The target is the lysozyme inhibitor LprI-like N-terminal domain-containing protein from Sphingomonas.

Target sequence, possibly a single domain (residues named without a prefix): MLMAALAAATPTTRPSPTPGPQTQRALAEYKVADTAMVSQWRITNAFMKGKDAQDHRRSHFAFADALLTSQRAWIAYRDAACRVEGGVHAGDVRQALIVAQCKTALTNARRLQLKGLMASE

Starting antibody Fv (heavy chain H: and light chain L:, each numbered sequentially): VH: EVQLVQSGAEVKKPGSSVKVSCKASGGTFSDIAISWVRQAPGQGLEWMGGIDLLLDATNYAQKFQGRVTITADESTSTAYMELSSLRSEDTAVYYCARDFQGFYQDDPSWGQGTLVTVSS VL: NFMLTQPHSVSESPGKTVTISCTRSSGSIGSSYVYWYQQRPGSAPTTVIYRNDDRPSGVPDRFSGSIDSSSNSASLTISGLKTEDEADYYCQSSDFPLGIAVFGGGTKLTVL

The structures and binding outcomes here are all predictions, with no experimental measurements behind them.

## Mutant 1

Should you expect H:Asp31Asn + H:Leu54Val + L:Pro97Ile to boost binding over the starting design?

Result: Yes, a boost is predicted, and this becomes the running best. In CDR-H2, H:Leu54 only grazes Trp41 and Arg42, whereas the shorter valine rests against Val38 and makes a backbone hydrogen bond to Trp41. In CDR-L3, L:Ile97 trades proline's faint contacts with Thr69 and Arg72 for packing against Ala73. H:Asn31 in CDR-H1 brushes Arg42, as the aspartate does. The pose shifts, and better nonpolar fit may explain the gain, though no substitution can take sole credit.

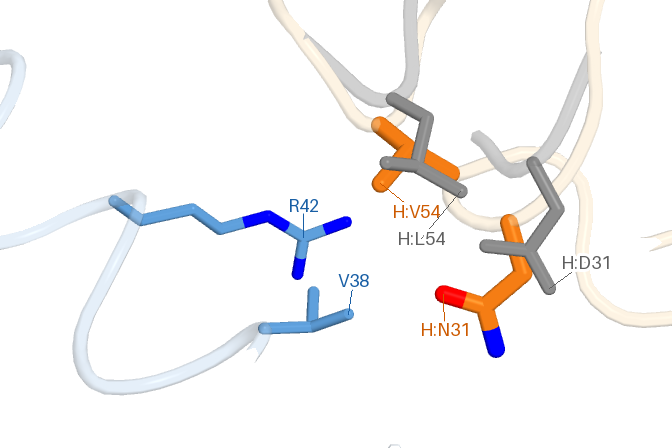
H:Leu54Val and H:Asp31Asn near Val38 and Arg42, with old side chains gray, new ones orange and target residues blue. These views use one predicted model apiece and draw its polar contacts as dashes; the text goes by what most predictions agree on, which may be fewer bonds.

## Mutant 2

With H:Ser30Trp + H:Val54Trp + H:Tyr104Met, does the binder become less sticky toward the target?

Result: Yes, it is predicted to be far less sticky, and the running best stands. Beforehand, H:Ser30 in CDR-H1 makes a backbone hydrogen bond to Arg42, H:Val54 engages Val38 and Trp41, and H:Tyr104 in CDR-H3 skims Ile75. The mutant cannot be placed reliably. Two bulky tryptophans may crowd the target helix, but there are no new contacts to confirm this.

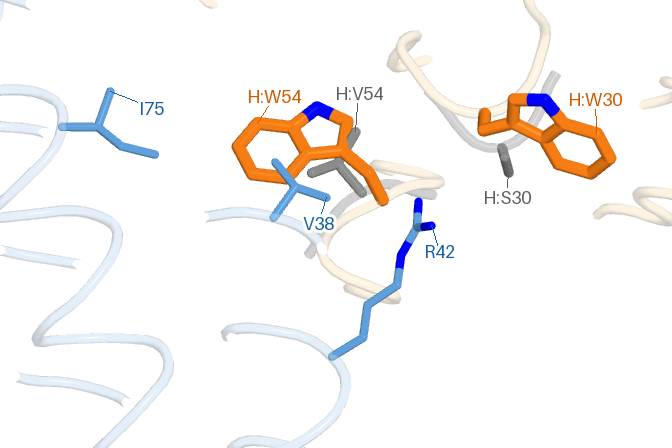
H:Val54Trp and H:Ser30Trp laid onto the earlier pose, with Val38, Arg42 and Ile75.

## Mutant 3

Is it correct to say that L:Gly99Pro outperforms the running best?

Result: No, it is predicted to underperform and is not kept. L:Gly99 in CDR-L3 lightly touches Arg72, while the proline has no lasting target contact and the binder adopts a different pose. So little direct contact is lost that the likelier cause is proline restricting the loop's backbone.

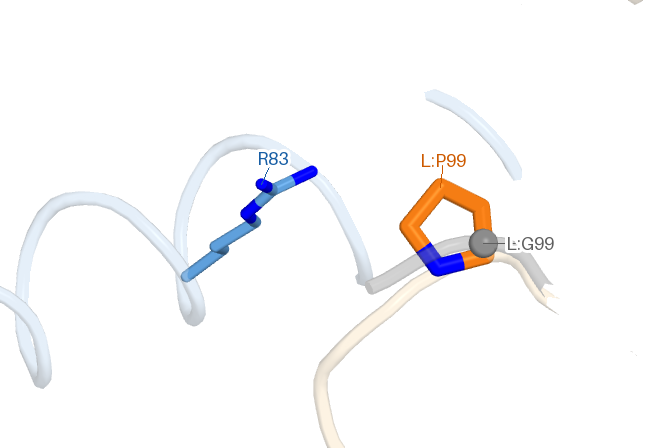
L:Gly99Pro with Arg83, the old binder laid onto the new pose.

## Mutant 4

Could H:Ala57Leu give the binder a tighter hold on the target?

Result: No, the modelled hold is much looser, so alanine stays. H:Ala57 in CDR-H2 sits against Leu68, and with leucine no dependable pose emerges. Both side chains are nonpolar, which suggests a size limit: there seems to be room for a methyl group but not for a branched chain.

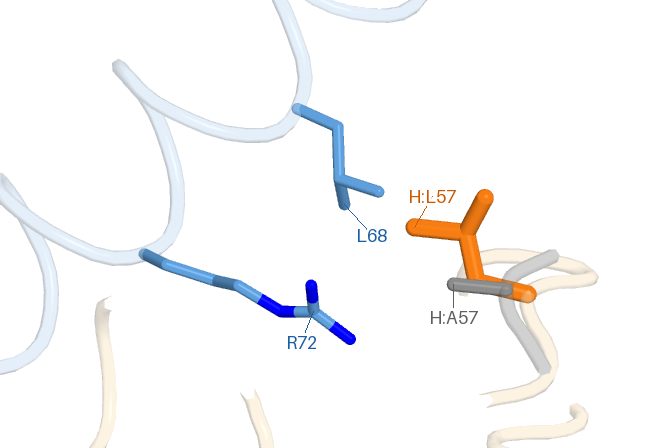
H:Ala57Leu laid onto the earlier pose, beside Leu68 and Arg72.

## Mutant 5

H:Leu55His + H:Phe103Leu + H:Tyr104Arg: good idea or bad idea for binding?

Result: A bad idea by the prediction; binding drops steeply, and nothing is kept. In the running best, H:Leu55 in CDR-H2 nestles against Trp41 and Leu68, while in CDR-H3 H:Phe103 leans on Ile75 and H:Tyr104 grazes it. The mutant's placement is uncertain. Polar histidine and charged arginine plausibly suit this greasy surface poorly, although their effects cannot be separated from the loss of the phenylalanine ring.

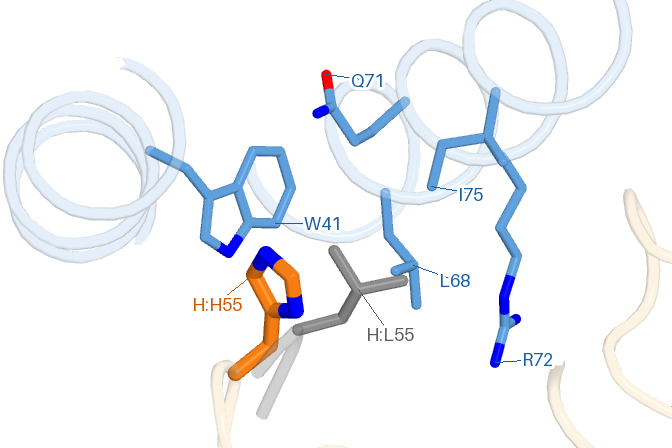
H:Leu55His laid onto the earlier pose, among Trp41, Leu68, Gln71, Arg72 and Ile75.

## Mutant 6

Should you expect L:Phe96Arg to boost binding?

Result: Yes, a boost is predicted, making this the running best. L:Phe96 in CDR-L3 lies against Ala76, whereas arginine forms a salt bridge with Asp79. It also comes near the positively charged Arg78, but the gain apparently outweighs that repulsion. As the pose shifts, H:Leu55 picks up a backbone hydrogen bond to Trp41, which may help too.

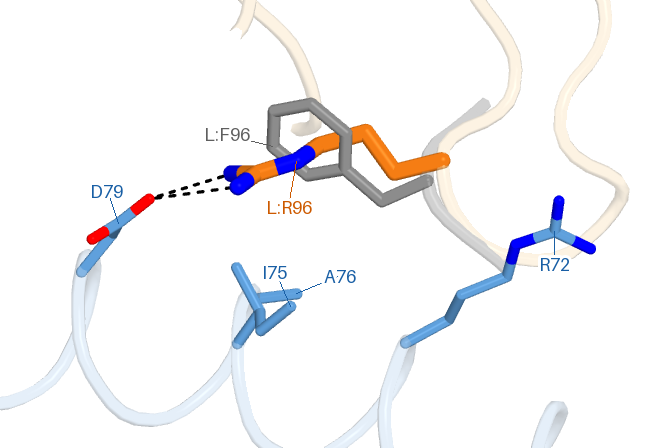
L:Phe96Arg with Arg72, Ile75, Ala76 and Asp79.

## Mutant 7

With H:Leu53Asp + H:Leu55Met + H:Phe103His + L:Ile97Gln, does the binder become less sticky?

Result: Yes, it is computed to be much less sticky, and the running best is unchanged. H:Leu53 in CDR-H2 only brushes Arg42, but the other three residues are well engaged: H:Leu55 with Trp41, Leu68 and Ile75, H:Phe103 now with the target's Tyr30, and L:Ile97 with Ala73. The mutant yields no trustworthy pose. Three substitutions add polarity and methionine changes shape, so disrupted hydrophobic packing is a reasonable guess.

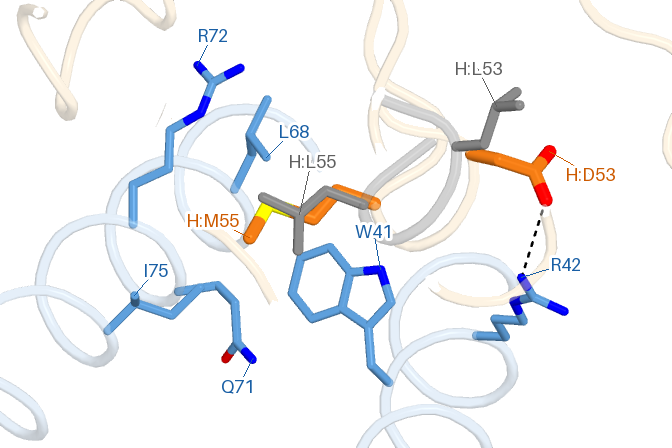
H:Leu55Met and H:Leu53Asp with Trp41, Arg42, Leu68, Gln71, Arg72 and Ile75.

## Mutant 8

Is it correct to say that L:Leu98Gln outperforms the running best?

Result: No, predicted performance is on par, and leucine stays. The pose shifts, but either residue at this CDR-L3 position only skims Arg72. A side chain so loosely involved can apparently turn polar at little cost.

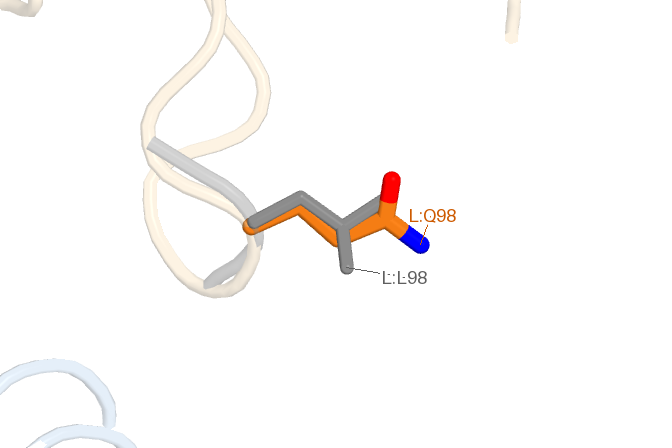
L:Leu98Gln, with no target residue close enough to draw.

## Mutant 9

Could H:Gln105Asp + L:Gly30Tyr + L:Gly99Pro give the binder a tighter hold?

Result: No, a far looser hold is predicted, and the mutant is set aside. Beforehand, H:Gln105 in CDR-H3 has no stable target contact, L:Gly30 in CDR-L1 just reaches Arg83, and L:Gly99 grazes Arg72. These sparse contacts do not explain why the mutant lacks a reliable pose. Proline is a suspect, given its effect alone in mutant 3.

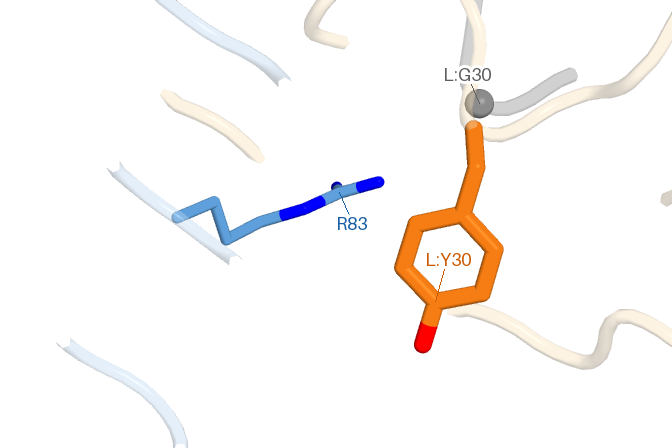
L:Gly30Tyr laid onto the earlier pose, beside Arg83.

## Mutant 10

H:Leu55Phe: good idea or bad idea for binding?

Result: A bad idea as modelled; binding falls sharply, so leucine stays. H:Leu55 fits against Trp41, Leu68 and Ile75 and makes a backbone hydrogen bond to Trp41. In a shifted pose, phenylalanine still meets Trp41 and Ile75 and adds Gln71, but loses Leu68 and the hydrogen bond. Being hydrophobic seems insufficient here, and leucine's branched shape probably fits better than a broad, flat ring.

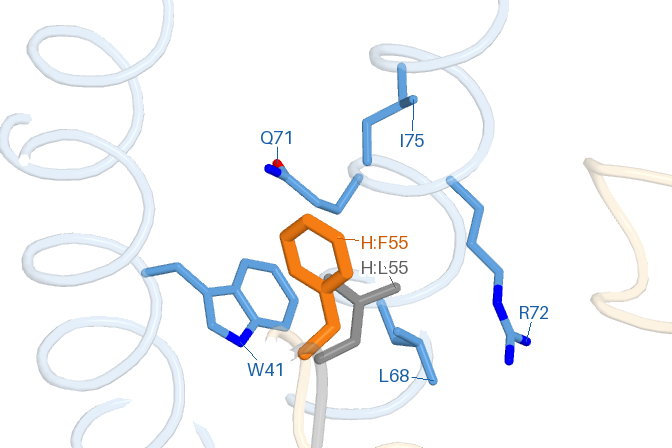
H:Leu55Phe among Trp41, Leu68, Gln71, Arg72 and Ile75.

## Mutant 11

Should you expect L:Gly99Pro to boost binding now that L:Arg96 is present?

Result: No, expect a large decline; glycine stays. Proline presses against Arg72 more fully than glycine does, and H:Leu55 gains contact with Gln71. However, the shifted pose loses both the L:Arg96 salt bridge to Asp79 and the packing of L:Ile97 against Ala73. A stiffer CDR-L3 appears to gain a local contact at the expense of more valuable ones nearby.

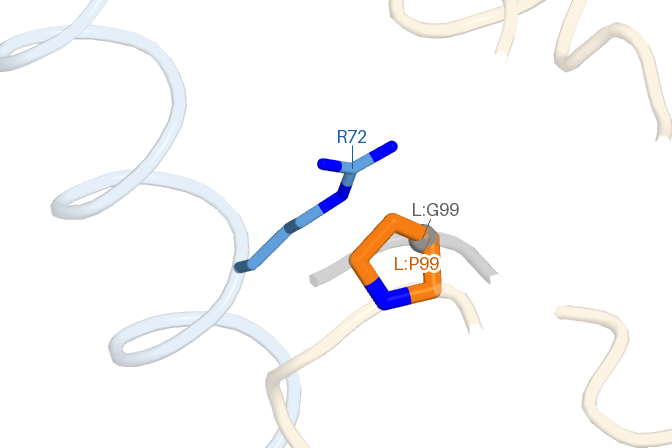
L:Gly99Pro beside Arg72.

## Mutant 12

With H:Asp99Glu + L:Gly30Tyr + L:Asp53Ser + L:Ala101Leu, does the binder become less sticky?

Result: No, it is predicted to become stickier, and all four substitutions enter the running best. L:Tyr30 lies against Arg83, which glycine hardly reaches; aromatic rings often pair well with arginine's flat charged group. The longer H:Glu99 in CDR-H3 and L:Leu101 in CDR-L3 brush Met3 and Met1 respectively, where their predecessors make no steady contact. Neither L:Asp53 nor L:Ser53 in CDR-L2 engages the target.

The pose shifts, and H:Leu55 gives up its backbone hydrogen bond to Trp41. No single substitution can be credited, but L:Tyr30, also present in mutant 9, is evidently compatible with a predicted gain.

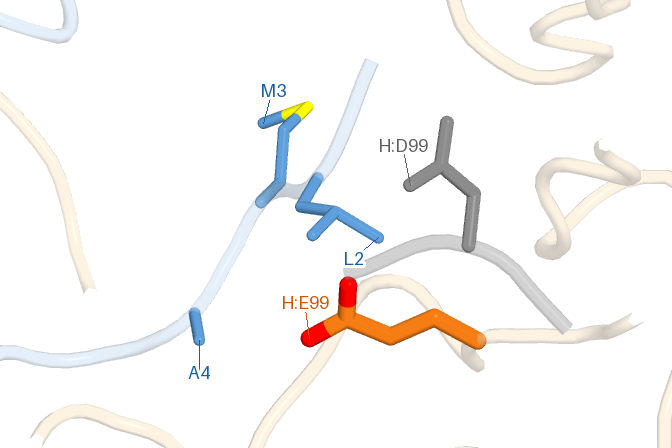
H:Asp99Glu with Leu2, Met3 and Ala4, the old binder laid onto the new pose.

## Mutant 13

Is it correct to say that H:Gln101Leu + L:Leu98Lys + L:Gly99Pro outperforms the running best?

Result: No, it underperforms in the prediction and is dropped. H:Gln101 in CDR-H3 hydrogen-bonds to the backbone of Met3, while leucine, lacking the side-chain amide, makes no lasting contact. L:Lys98 skims Arg72 just as leucine does, and L:Pro99 again settles against it. The pose shifts, and H:Phe103 loses its contact with Lys31. Both the missing hydrogen bond and the proline could contribute.

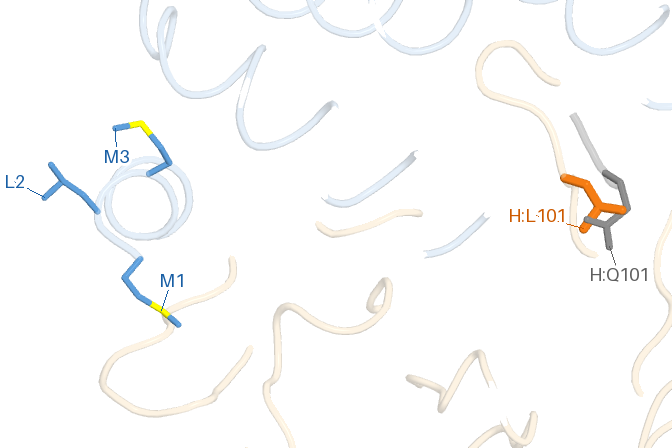
H:Gln101Leu with Met1, Leu2 and Met3.

## Mutant 14

Could L:Tyr33Phe + L:Leu98Lys + L:Gly99Pro give the binder a tighter hold?

Result: No, the computed hold is far looser, and the running best stands. L:Tyr33 in CDR-L1 hydrogen-bonds to the backbone of Ala5 and Leu6 and rests against Leu6. The mutant takes a different pose, in which phenylalanine has no stable target contact and both CDR-L3 positions lose their light touch on Arg72. Removing the tyrosine hydroxyl probably matters, though the accompanying substitutions prevent a clean test.

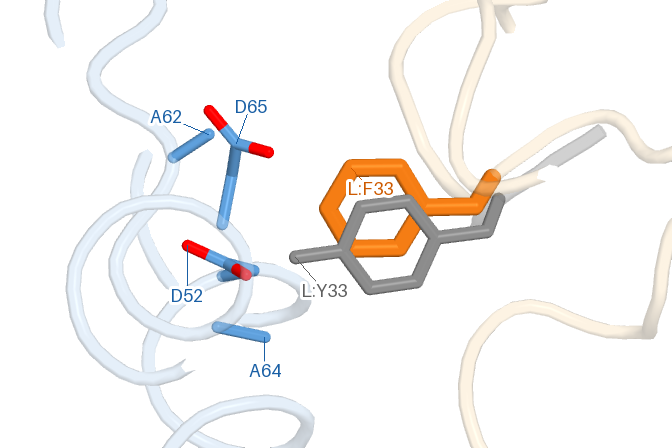
L:Tyr33Phe with the target's Asp52, Ala62, Ala64 and Asp65, the old binder laid onto the new pose.

## Mutant 15

H:Leu55Ile + H:Ala57Leu + L:Tyr33Ile: good idea or bad idea for binding?

Result: A bad idea by the prediction; binding drops greatly, and none is kept. The substitutions alter H:Leu55 against Trp41 and Leu68, H:Ala57 against Leu68, and L:Tyr33 with its hydrogen bonds to Ala5 and Leu6. No convincing pose remains. H:Ala57Leu might be enough to explain this, as mutant 4 suggests, and either isoleucine could add to the damage.

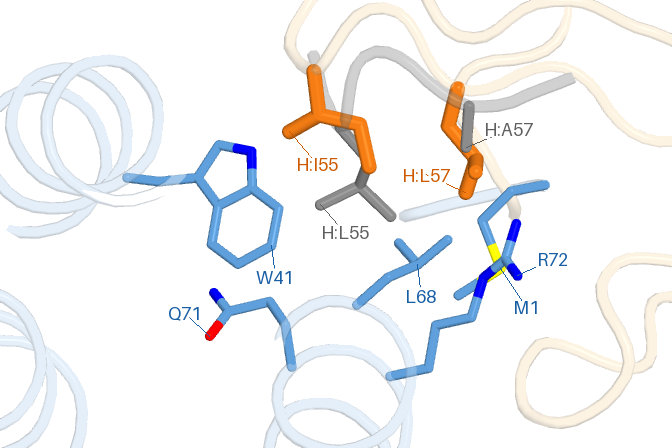
H:Leu55Ile and H:Ala57Leu laid onto the earlier pose, with Met1, Trp41, Leu68, Gln71 and Arg72.

## What the predictions favor

The overall best is mutant 12, which carries H:Asp31Asn + H:Leu54Val + H:Asp99Glu + L:Gly30Tyr + L:Asp53Ser + L:Phe96Arg + L:Pro97Ile + L:Ala101Leu. It is predicted to bind far better than the starting design, with moderate confidence in the modelled interface.

Final sequence: VH: EVQLVQSGAEVKKPGSSVKVSCKASGGTFSNIAISWVRQAPGQGLEWMGGIDLVLDATNYAQKFQGRVTITADESTSTAYMELSSLRSEDTAVYYCAREFQGFYQDDPSWGQGTLVTVSS VL: NFMLTQPHSVSESPGKTVTISCTRSSGSIYSSYVYWYQQRPGSAPTTVIYRNSDRPSGVPDRFSGSIDSSSNSASLTISGLKTEDEADYYCQSSDRILGILVFGGGTKLTVL

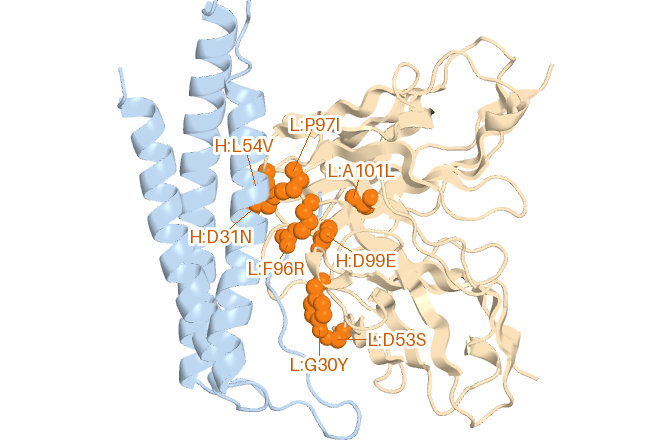
The whole final complex, with the target pale blue, the binder pale orange and side chains that differ from the start as orange spheres.

On the helical surface around Val38, Trp41 and Leu68, the predictions favor compact nonpolar side chains: H:Val54, H:Leu55 and the small H:Ala57. Polar contacts surround them, with H:Ser30 hydrogen-bonded to Arg42, H:Asn59 hydrogen-bonded to Arg72 and H:Asp56 forming a salt bridge with Lys49. The aromatic H:Phe103 covers the target's Leu27, Tyr30 and Lys31.

In the light chain, they favor the positive L:Arg96 opposite Asp79, the only gain traced to a single substitution. Nonpolar L:Ile97 on Ala73 and aromatic L:Tyr30 on Arg83 are supported only in combination with other changes. The target's N-terminal loop offers its backbone to hydrogen-bonding side chains at H:Gln101, L:Tyr33 and L:Arg51, while H:Asp52 rests against Met1.

The clearest things to avoid are phenylalanine in place of H:Leu55, leucine's bulk in place of H:Ala57 and proline in place of L:Gly99. Less directly, the predictions also disfavor making the hydrophobic contacts polar or removing hydrogen bonds to the N-terminal loop.